The binder covered a patch on the small subunit of nitrite reductase (NADH) from Actinomycetes, a surface built mostly of strands and loops. Alanines, leucines and a tryptophan gave it a nonpolar character, while polar side chains, exposed backbone and an arginine on a helix offered partners for hydrogen bonds.

The target's sequence was: MTWTTVCRYDDLLPERGVAALVGDRQLALFRCHDGQLFAIGNQDPFTGAWVLARGLVGSRARHRTVASPLHRQIFDLRTGECLDEQGVTVPVYEVRARAGMVEVKVA

The starting design, a 90-residue minibinder that met the target with two helices, was: PRERLVFRYEVEGKKLEVDQIFSRQISPTMKKRMDQSFRALFKEYVEKGISDEEILKEIRSAAWWFAEILGGGKQPASEVLLNLEVKIKN

A model of the two together, with the target as the first chain:
Amino acid sequence: MTWTTVCRYDDLLPERGVAALVGDRQLALFRCHDGQLFAIGNQDPFTGAWVLARGLVGSRARHRTVASPLHRQIFDLRTGECLDEQGVTVPVYEVRARAGMVEVKVA
Amino acid sequence: PRERLVFRYEVEGKKLEVDQIFSRQISPTMKKRMDQSFRALFKEYVEKGISDEEILKEIRSAAWWFAEILGGGKQPASEVLLNLEVKIKN
């Protein structure tokens, strides 16, 4: 298990998702307006489509969220939990900024 | 070497064809993810009654998006996906 460099921090647009390949995983990376980073799996569990990085970033109450572009189900970026359906989750990965680079820990 | 990759789907009598030429060989894992994504996008939009023009726009966007992923921030999508033709036949 290792930290893998994905991209430059400054290449991420606030409130926009970016998909990334880390090993055999395809992740959705988000930089929120306050600079916080989140990494989740890119696959929408309801449709099987690899689209969550294209979703609409937002908030619901205190949750930072992304809404799937297909079915509009909302996922908490910190926990991966679907806020609209109990028991549905997406993977969550540790992510950090180090020396201007975004790093993700998978495994 | 280049790879041509063609996906075909049929939903409610509409036939979608996504015809792509890549500047590289595409892994089986990535092909599966493309298939899952184009299939779901087409199915959902047809079932929602989205117009053919909008469906084509969304599918083209998804194809370029996969090219961006494959480029990994090191190669522009236009150097990864060399040709894209997306058609719907009713």

Every structure and outcome here came from computation, and however plausible, none was verified by measurement.

The first candidate changed Tyr45 to Phe in the binder's first helix, where the tyrosine rested against the target's Leu70. With this substitution, the binder was predicted to grip the target about the same, so the starting design stayed. Phenylalanine only grazed that leucine, and the missing hydroxyl seemed to matter little.

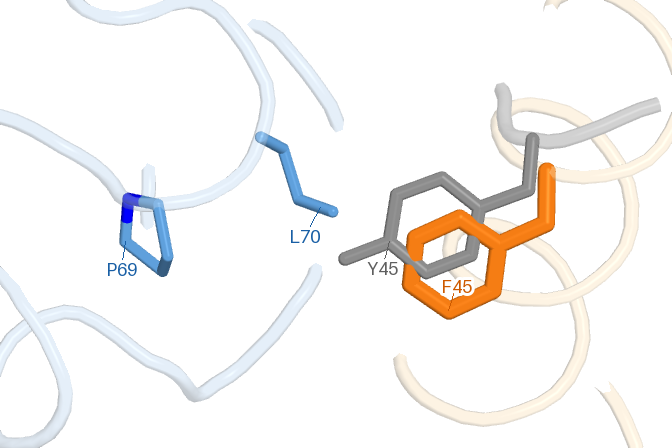
Tyr45 to Phe is shown with the old side chain in gray, the new one in orange, and the target's Pro69 and Leu70 in blue. Throughout, dashed lines are the polar contacts of just the one model drawn; only those that persist from model to model count as bonds in the text.

Next came Arg33 to Met, in the same helix. The arginine hydrogen-bonded to the backbone of the target's Asp24 and lay against its Trp50. After the substitution, the modelled binder held on more tightly, becoming the best design so far. Methionine packed against the target's Gln26 and Trp50, and the binder's Gln36 gained a hydrogen bond to target Gln43. Those gains may have outweighed the lost backbone bond.

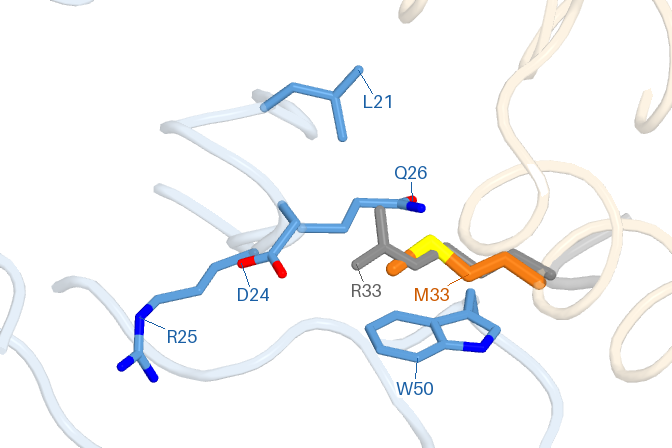
Arg33 to Met is shown among the target's Leu21, Asp24, Gln26 and Trp50.

Further along that helix, Ala40 to Met replaced a methyl group nestled against the target's Thr47 and Ala49. The computed verdict was greatly reduced binding, and alanine stayed. No reliable bound arrangement emerged, probably because the helix ran too close to this target loop to admit a long side chain.

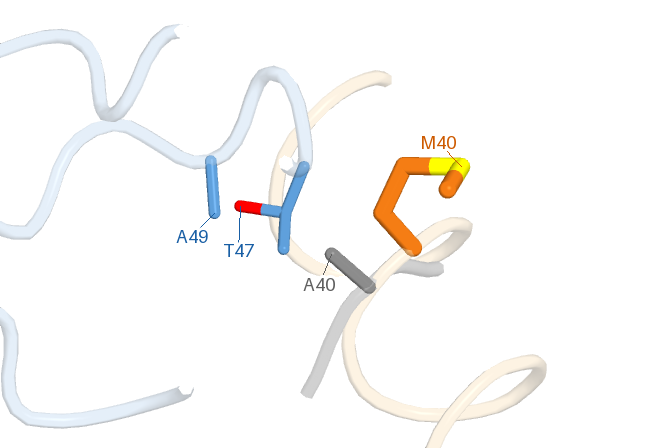
Ala40 to Met is shown opposite the target's Thr47 and Ala49.

Another candidate changed Met33 to Lys, at the contact with the target's Gln26 and Trp50. This binder was expected to bind far less tightly and was dropped. Its placement was uncertain. Positive charge alone could hardly be the cause, since arginine had fitted here; perhaps lysine reproduced neither methionine's packing nor the interactions of arginine's broad, flat tip.

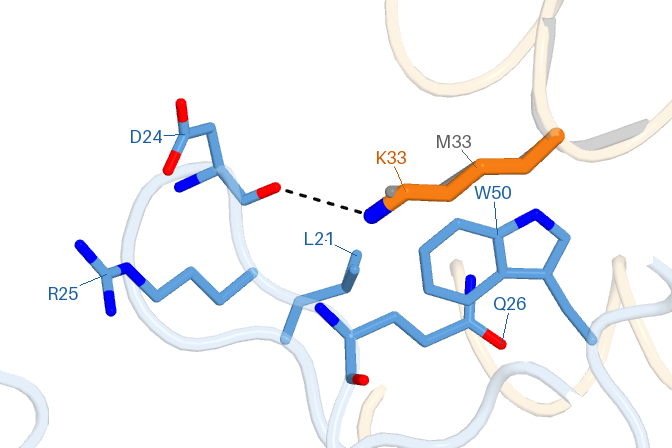
Met33 to Lys is shown near the target's Asp24, Gln26 and Trp50.

Met33 to Trp then came with Gln36 to Leu. The methionine touched the target's Gln26 and Trp50, while the glutamine hydrogen-bonded to its Gln43 and Trp50. The mutant was predicted to bind much less avidly than the best design so far, and neither substitution was kept. With no trustworthy complex to inspect, crowding by the large ring and loss of the hydrogen bonds were both plausible causes.

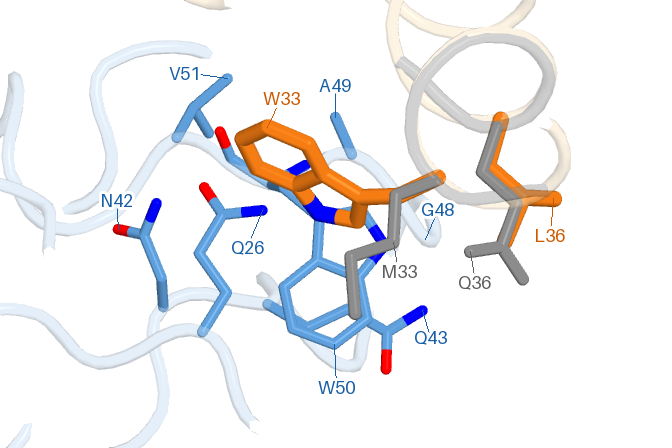
Met33 to Trp and Gln36 to Leu are laid onto the earlier design's pose, beside the target's Gln26, Gln43 and Trp50.

In the second helix, Ile69 to Tyr altered a side chain seated on the target's strand residues Ala19 and Leu21. According to the prediction, this variant bound far worse, so isoleucine remained. The binder could not be placed with confidence. A long, rigid ring with a polar tip probably fitted poorly on this small nonpolar patch.

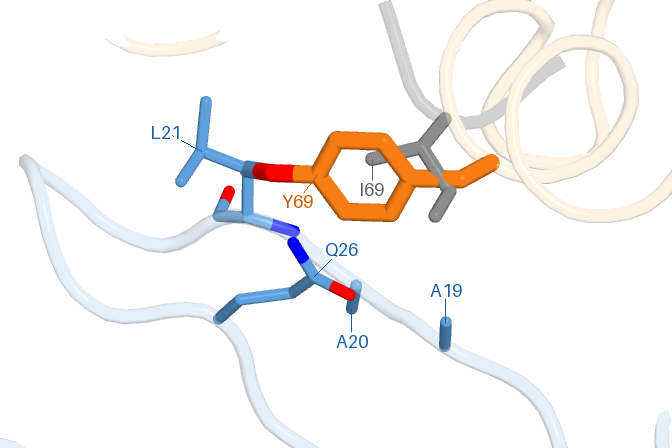
Ile69 to Tyr is shown against the target's Ala19, Ala20, Leu21 and Gln26.

One helical turn away, Trp65 to Asp removed a ring that lay across the target's Ala19, Ala53 and Arg54. This binder was computed to grip the target better, and the substitution was carried forward. Yet aspartate only brushed that arginine, and the binder's Ser37 lost its packing against target Ala49. The contacts did not explain the gain, although a negative charge near the arginine may have helped.

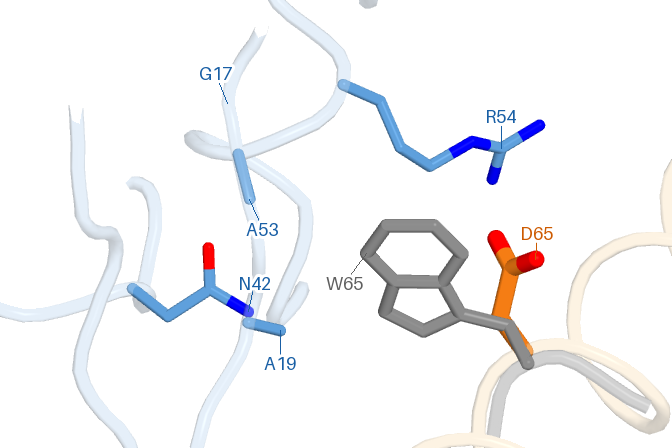
Trp65 to Asp is shown with the target's Ala19, Ala53 and Arg54.

Ala40 to Asp put the same acid in place of the methyl group facing the target's Thr47 and Ala49. Afterward, the modelled binder held on far more loosely than the best design so far, and it was set aside. It had no dependable pose. Aspartate likely added bulk where room was scarce, along with a charge that was costly to shield from water.

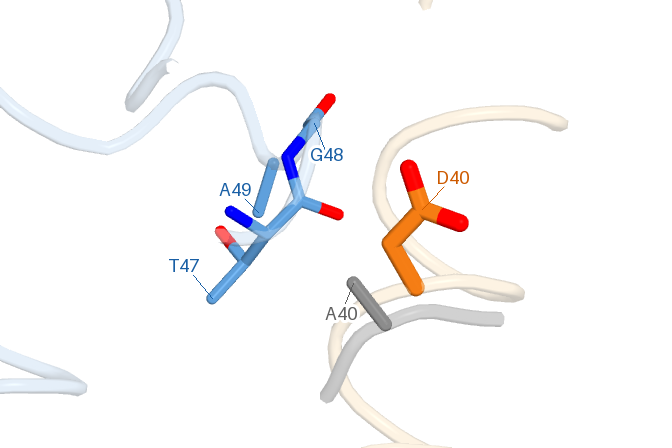
Ala40 to Asp is shown beside the target's Thr47, Gly48 and Ala49.

The next candidate combined Glu44 to Lys in the first helix with Glu58 to Gln in the second. Glu44 touched the target's Thr47 and His71 and hydrogen-bonded to the histidine, while Glu58 formed a salt bridge with target Arg54. The predicted verdict was reduced binding, so both glutamates stayed. Lysine scarcely reached the target's Leu70 and His71, and glutamine made a hydrogen bond in place of the salt bridge. Either loss could have been responsible, even though the binder's Ser37 regained its contact with target Ala49.

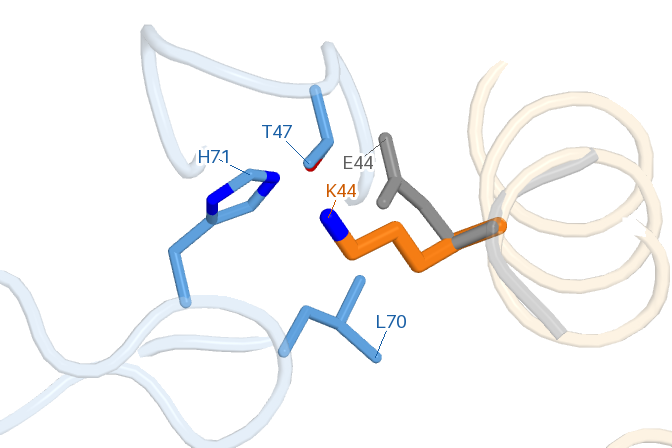
Glu44 to Lys is shown near the target's Thr47, Leu70 and His71.

Ser37 to Thr changed a first-helix residue that hydrogen-bonded to the backbone of the target's Trp50. With threonine, the binder was expected to bind more tightly, and it became the best design so far. The bond survived, now joined by packing against target Ala49. The extra methyl group apparently filled a small space without displacing the hydroxyl.

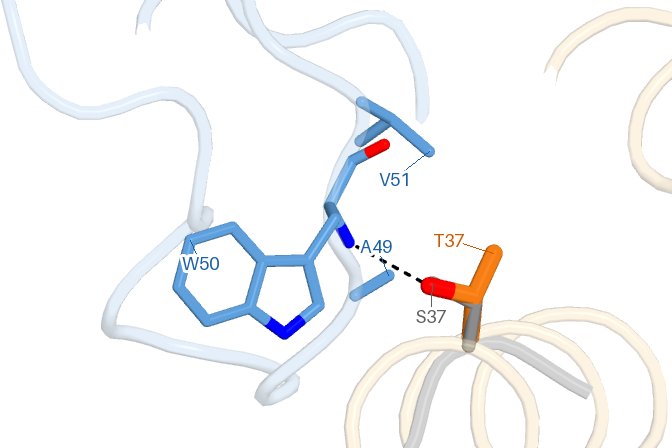
Ser37 to Thr is shown alongside the target's Ala49, Trp50 and Val51.

Gln36 to His was then paired with Ile69 to Trp. The glutamine hydrogen-bonded to the target's Trp50, and the isoleucine touched its Ala19, Leu21 and Gln26. This mutant was predicted to bind far less avidly and went no further. No convincing complex appeared. The earlier tyrosine suggested that a large ring at binder position 69 was unwelcome, but the histidine could also have contributed.

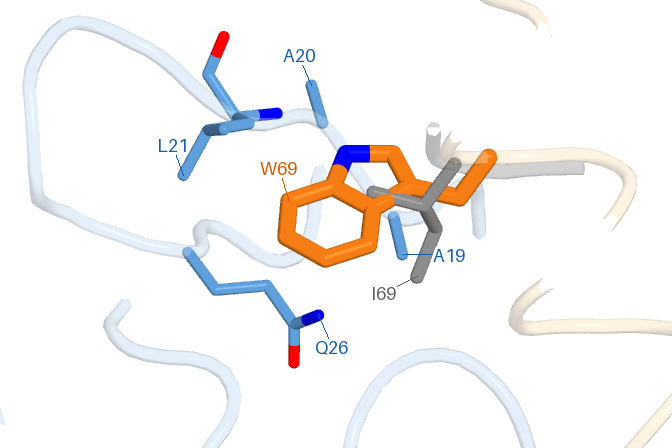
Ile69 to Trp is shown with the target's Ala19, Ala20, Leu21 and Gln26.

Another pair was Thr37 to Trp and Lys48 to Tyr, both in the first helix. Threonine met the target's Ala49 and bonded to its backbone at Trp50, while lysine bonded to its backbone at Leu70. By the prediction, the variant bound far worse, and it was discarded. Its position on the target was unresolved. The rings may have disrupted those bonds or pushed the helix away.

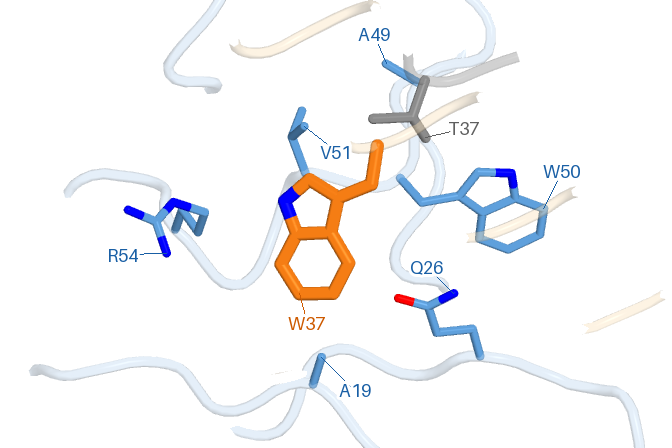
Thr37 to Trp is shown among the target's Ala49, Trp50 and Val51.

Then Met33 to Arg arrived with Ile69 to Leu. Methionine lay against the target's Gln26 and Trp50, and isoleucine against its Ala19, Leu21 and Gln26. With both substitutions, the modelled binder gripped the target better, and both were kept. Arginine recovered its bond to the target's Asp24 backbone and still touched its Trp50, while leucine kept isoleucine's partners and added target Ala20. Since methionine had earlier beaten arginine, a closer fit by leucine was a tempting explanation, but no candidate tested leucine alone.

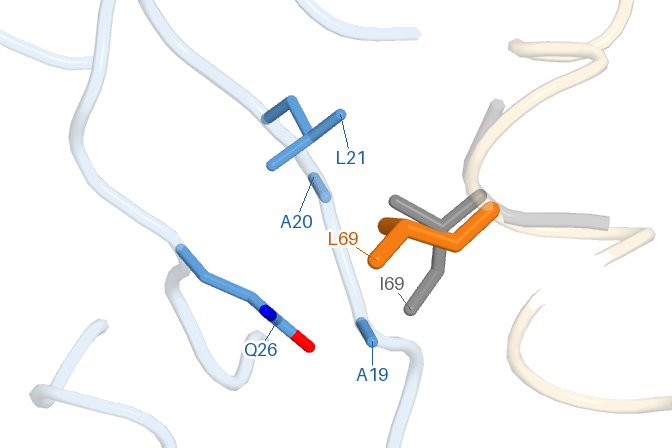
Ile69 to Leu is shown over the target's Ala19, Ala20, Leu21 and Gln26.

Ala40 to Gln and Leu69 to Glu followed together. The alanine faced the target's Thr47 and Ala49, and the leucine covered its Ala19, Ala20, Leu21 and Gln26. After these substitutions, the binder was computed to hold on much more loosely, so neither stayed. No credible pose was found. Crowding at the loop and a charge on the nonpolar strand were both possible reasons.

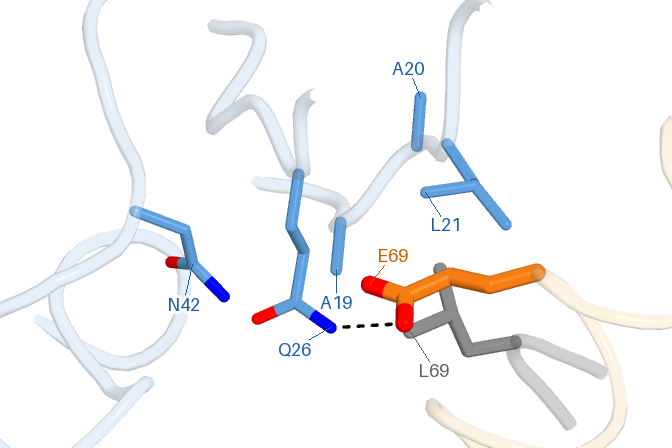
Leu69 to Glu is shown facing the target's Ala19, Ala20, Leu21 and Gln26.

Glu44 to Val came with Ala62 to Ile. The glutamate touched the target's Thr47 and hydrogen-bonded to its His71, while the alanine, in the second helix, hardly reached its Arg54. The computed verdict was improved binding, making this the best design so far. Valine rested on the histidine without a hydrogen bond, and isoleucine lay against the arginine. Nonpolar packing may have repaid the lost bond, though the two contributions could not be separated.

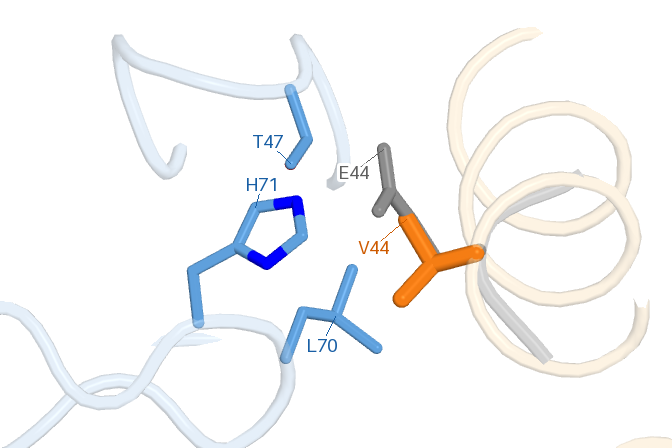
Glu44 to Val is shown beside the target's Thr47, Leu70 and His71.

Gln36 to Trp and Thr37 to Phe replaced neighbors that both hydrogen-bonded to the target's Trp50, with threonine also touching its Ala49. This binder was expected to bind far less tightly and was not retained. It could not be positioned reliably, perhaps because the bulky rings sacrificed those bonds and crowded the target's loop.

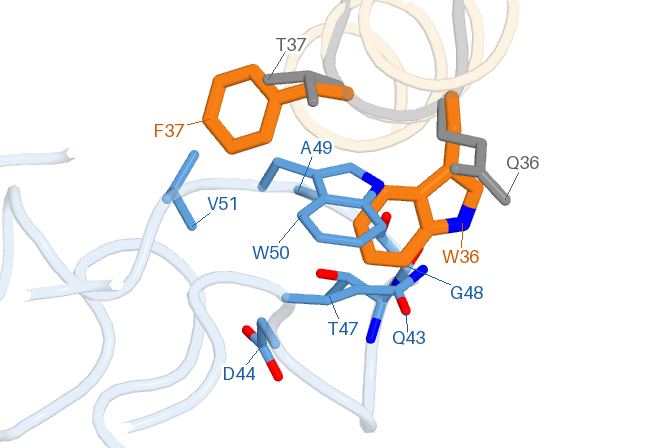
Gln36 to Trp and Thr37 to Phe are laid onto the earlier design's pose, near the target's Gln43, Ala49 and Trp50.

Tyr45 to Phe returned alongside Ser61 to Thr. The tyrosine leaned on the target's Leu70, and the serine, in the second helix, hydrogen-bonded to its Arg54. The mutant was predicted to bind about as avidly as the best design so far, which kept its place. Phenylalanine preserved the packing, while threonine only skimmed the arginine, suggesting that the serine's bond was dispensable in this setting.

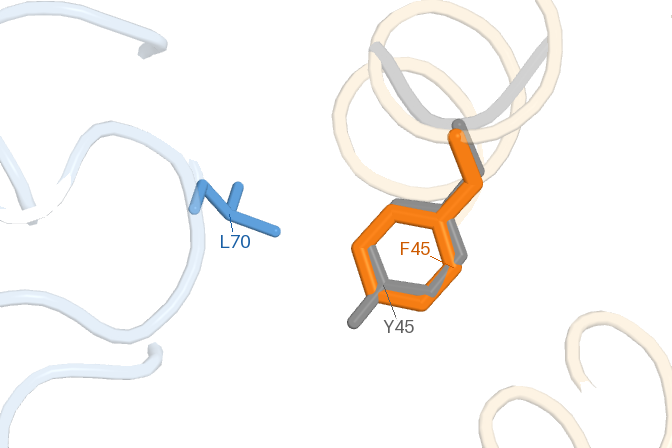
Tyr45 to Phe is shown next to the target's Leu70.

Tyr45 to Phe was also tried alone on that same design, again at the contact with the target's Leu70. According to the prediction, it bound much the same, and tyrosine stayed. Phenylalanine still rested on the leucine, so the ring probably supplied the contact without help from the hydroxyl.

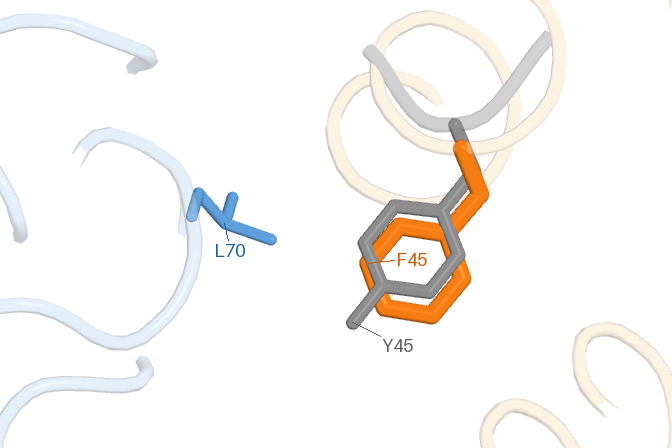
Tyr45 to Phe is shown with the target's Leu70.

The best design overall was the candidate that introduced Glu44 to Val and Ala62 to Ile. It also carried Ser37 to Thr, Trp65 to Asp and Ile69 to Leu, and was predicted to bind far better than the start, with a confidently modelled interface.

Its sequence was: PRERLVFRYEVEGKKLEVDQIFSRQISPTMKKRMDQTFRALFKVYVEKGISDEEILKEIRSIAWDFAELLGGGKQPASEVLLNLEVKIKN

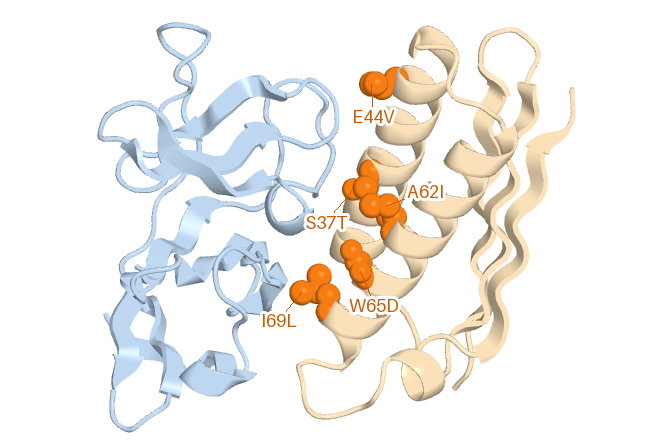
The whole final complex is shown with the target in pale blue, the binder in pale orange, and the side chains that differ from the start as orange spheres.

So what did this target want? Along the binder's first helix, the predictions favored a close fit to the target's loop from Thr47 to Trp50: a tiny alanine at position 40, threonine at 37 for both packing and a backbone bond, and a hydrogen-bonding glutamine at 36, although that residue was never changed alone. Binder position 33 accepted methionine or arginine against the tryptophan, with methionine ahead in the direct comparison. Nearby, the binder's Leu41, Val44 and either ring tried at 45 covered the target's Leu70 and His71, and its Lys48 bonded to the backbone there.

Along the second helix, the predictions favored a branched aliphatic residue at 69, lying on the target's strand from Ala19 to Leu21, which Met30 of the binder's first helix also reached. They also favored surrounding the target's Arg54: in the final model, the binder's Glu58 and Asp65 formed salt bridges with it, Ser61 hydrogen-bonded to it and Ile62 packed against it.

The predictions disfavored larger residues at binder position 40, lysine at 33 and tyrosine at 69. With less certainty, because the substitutions came in pairs, they also argued against large rings at 33, 36 and 37, tryptophan or glutamate at 69, and lysine at 44 combined with loss of the acid at 58.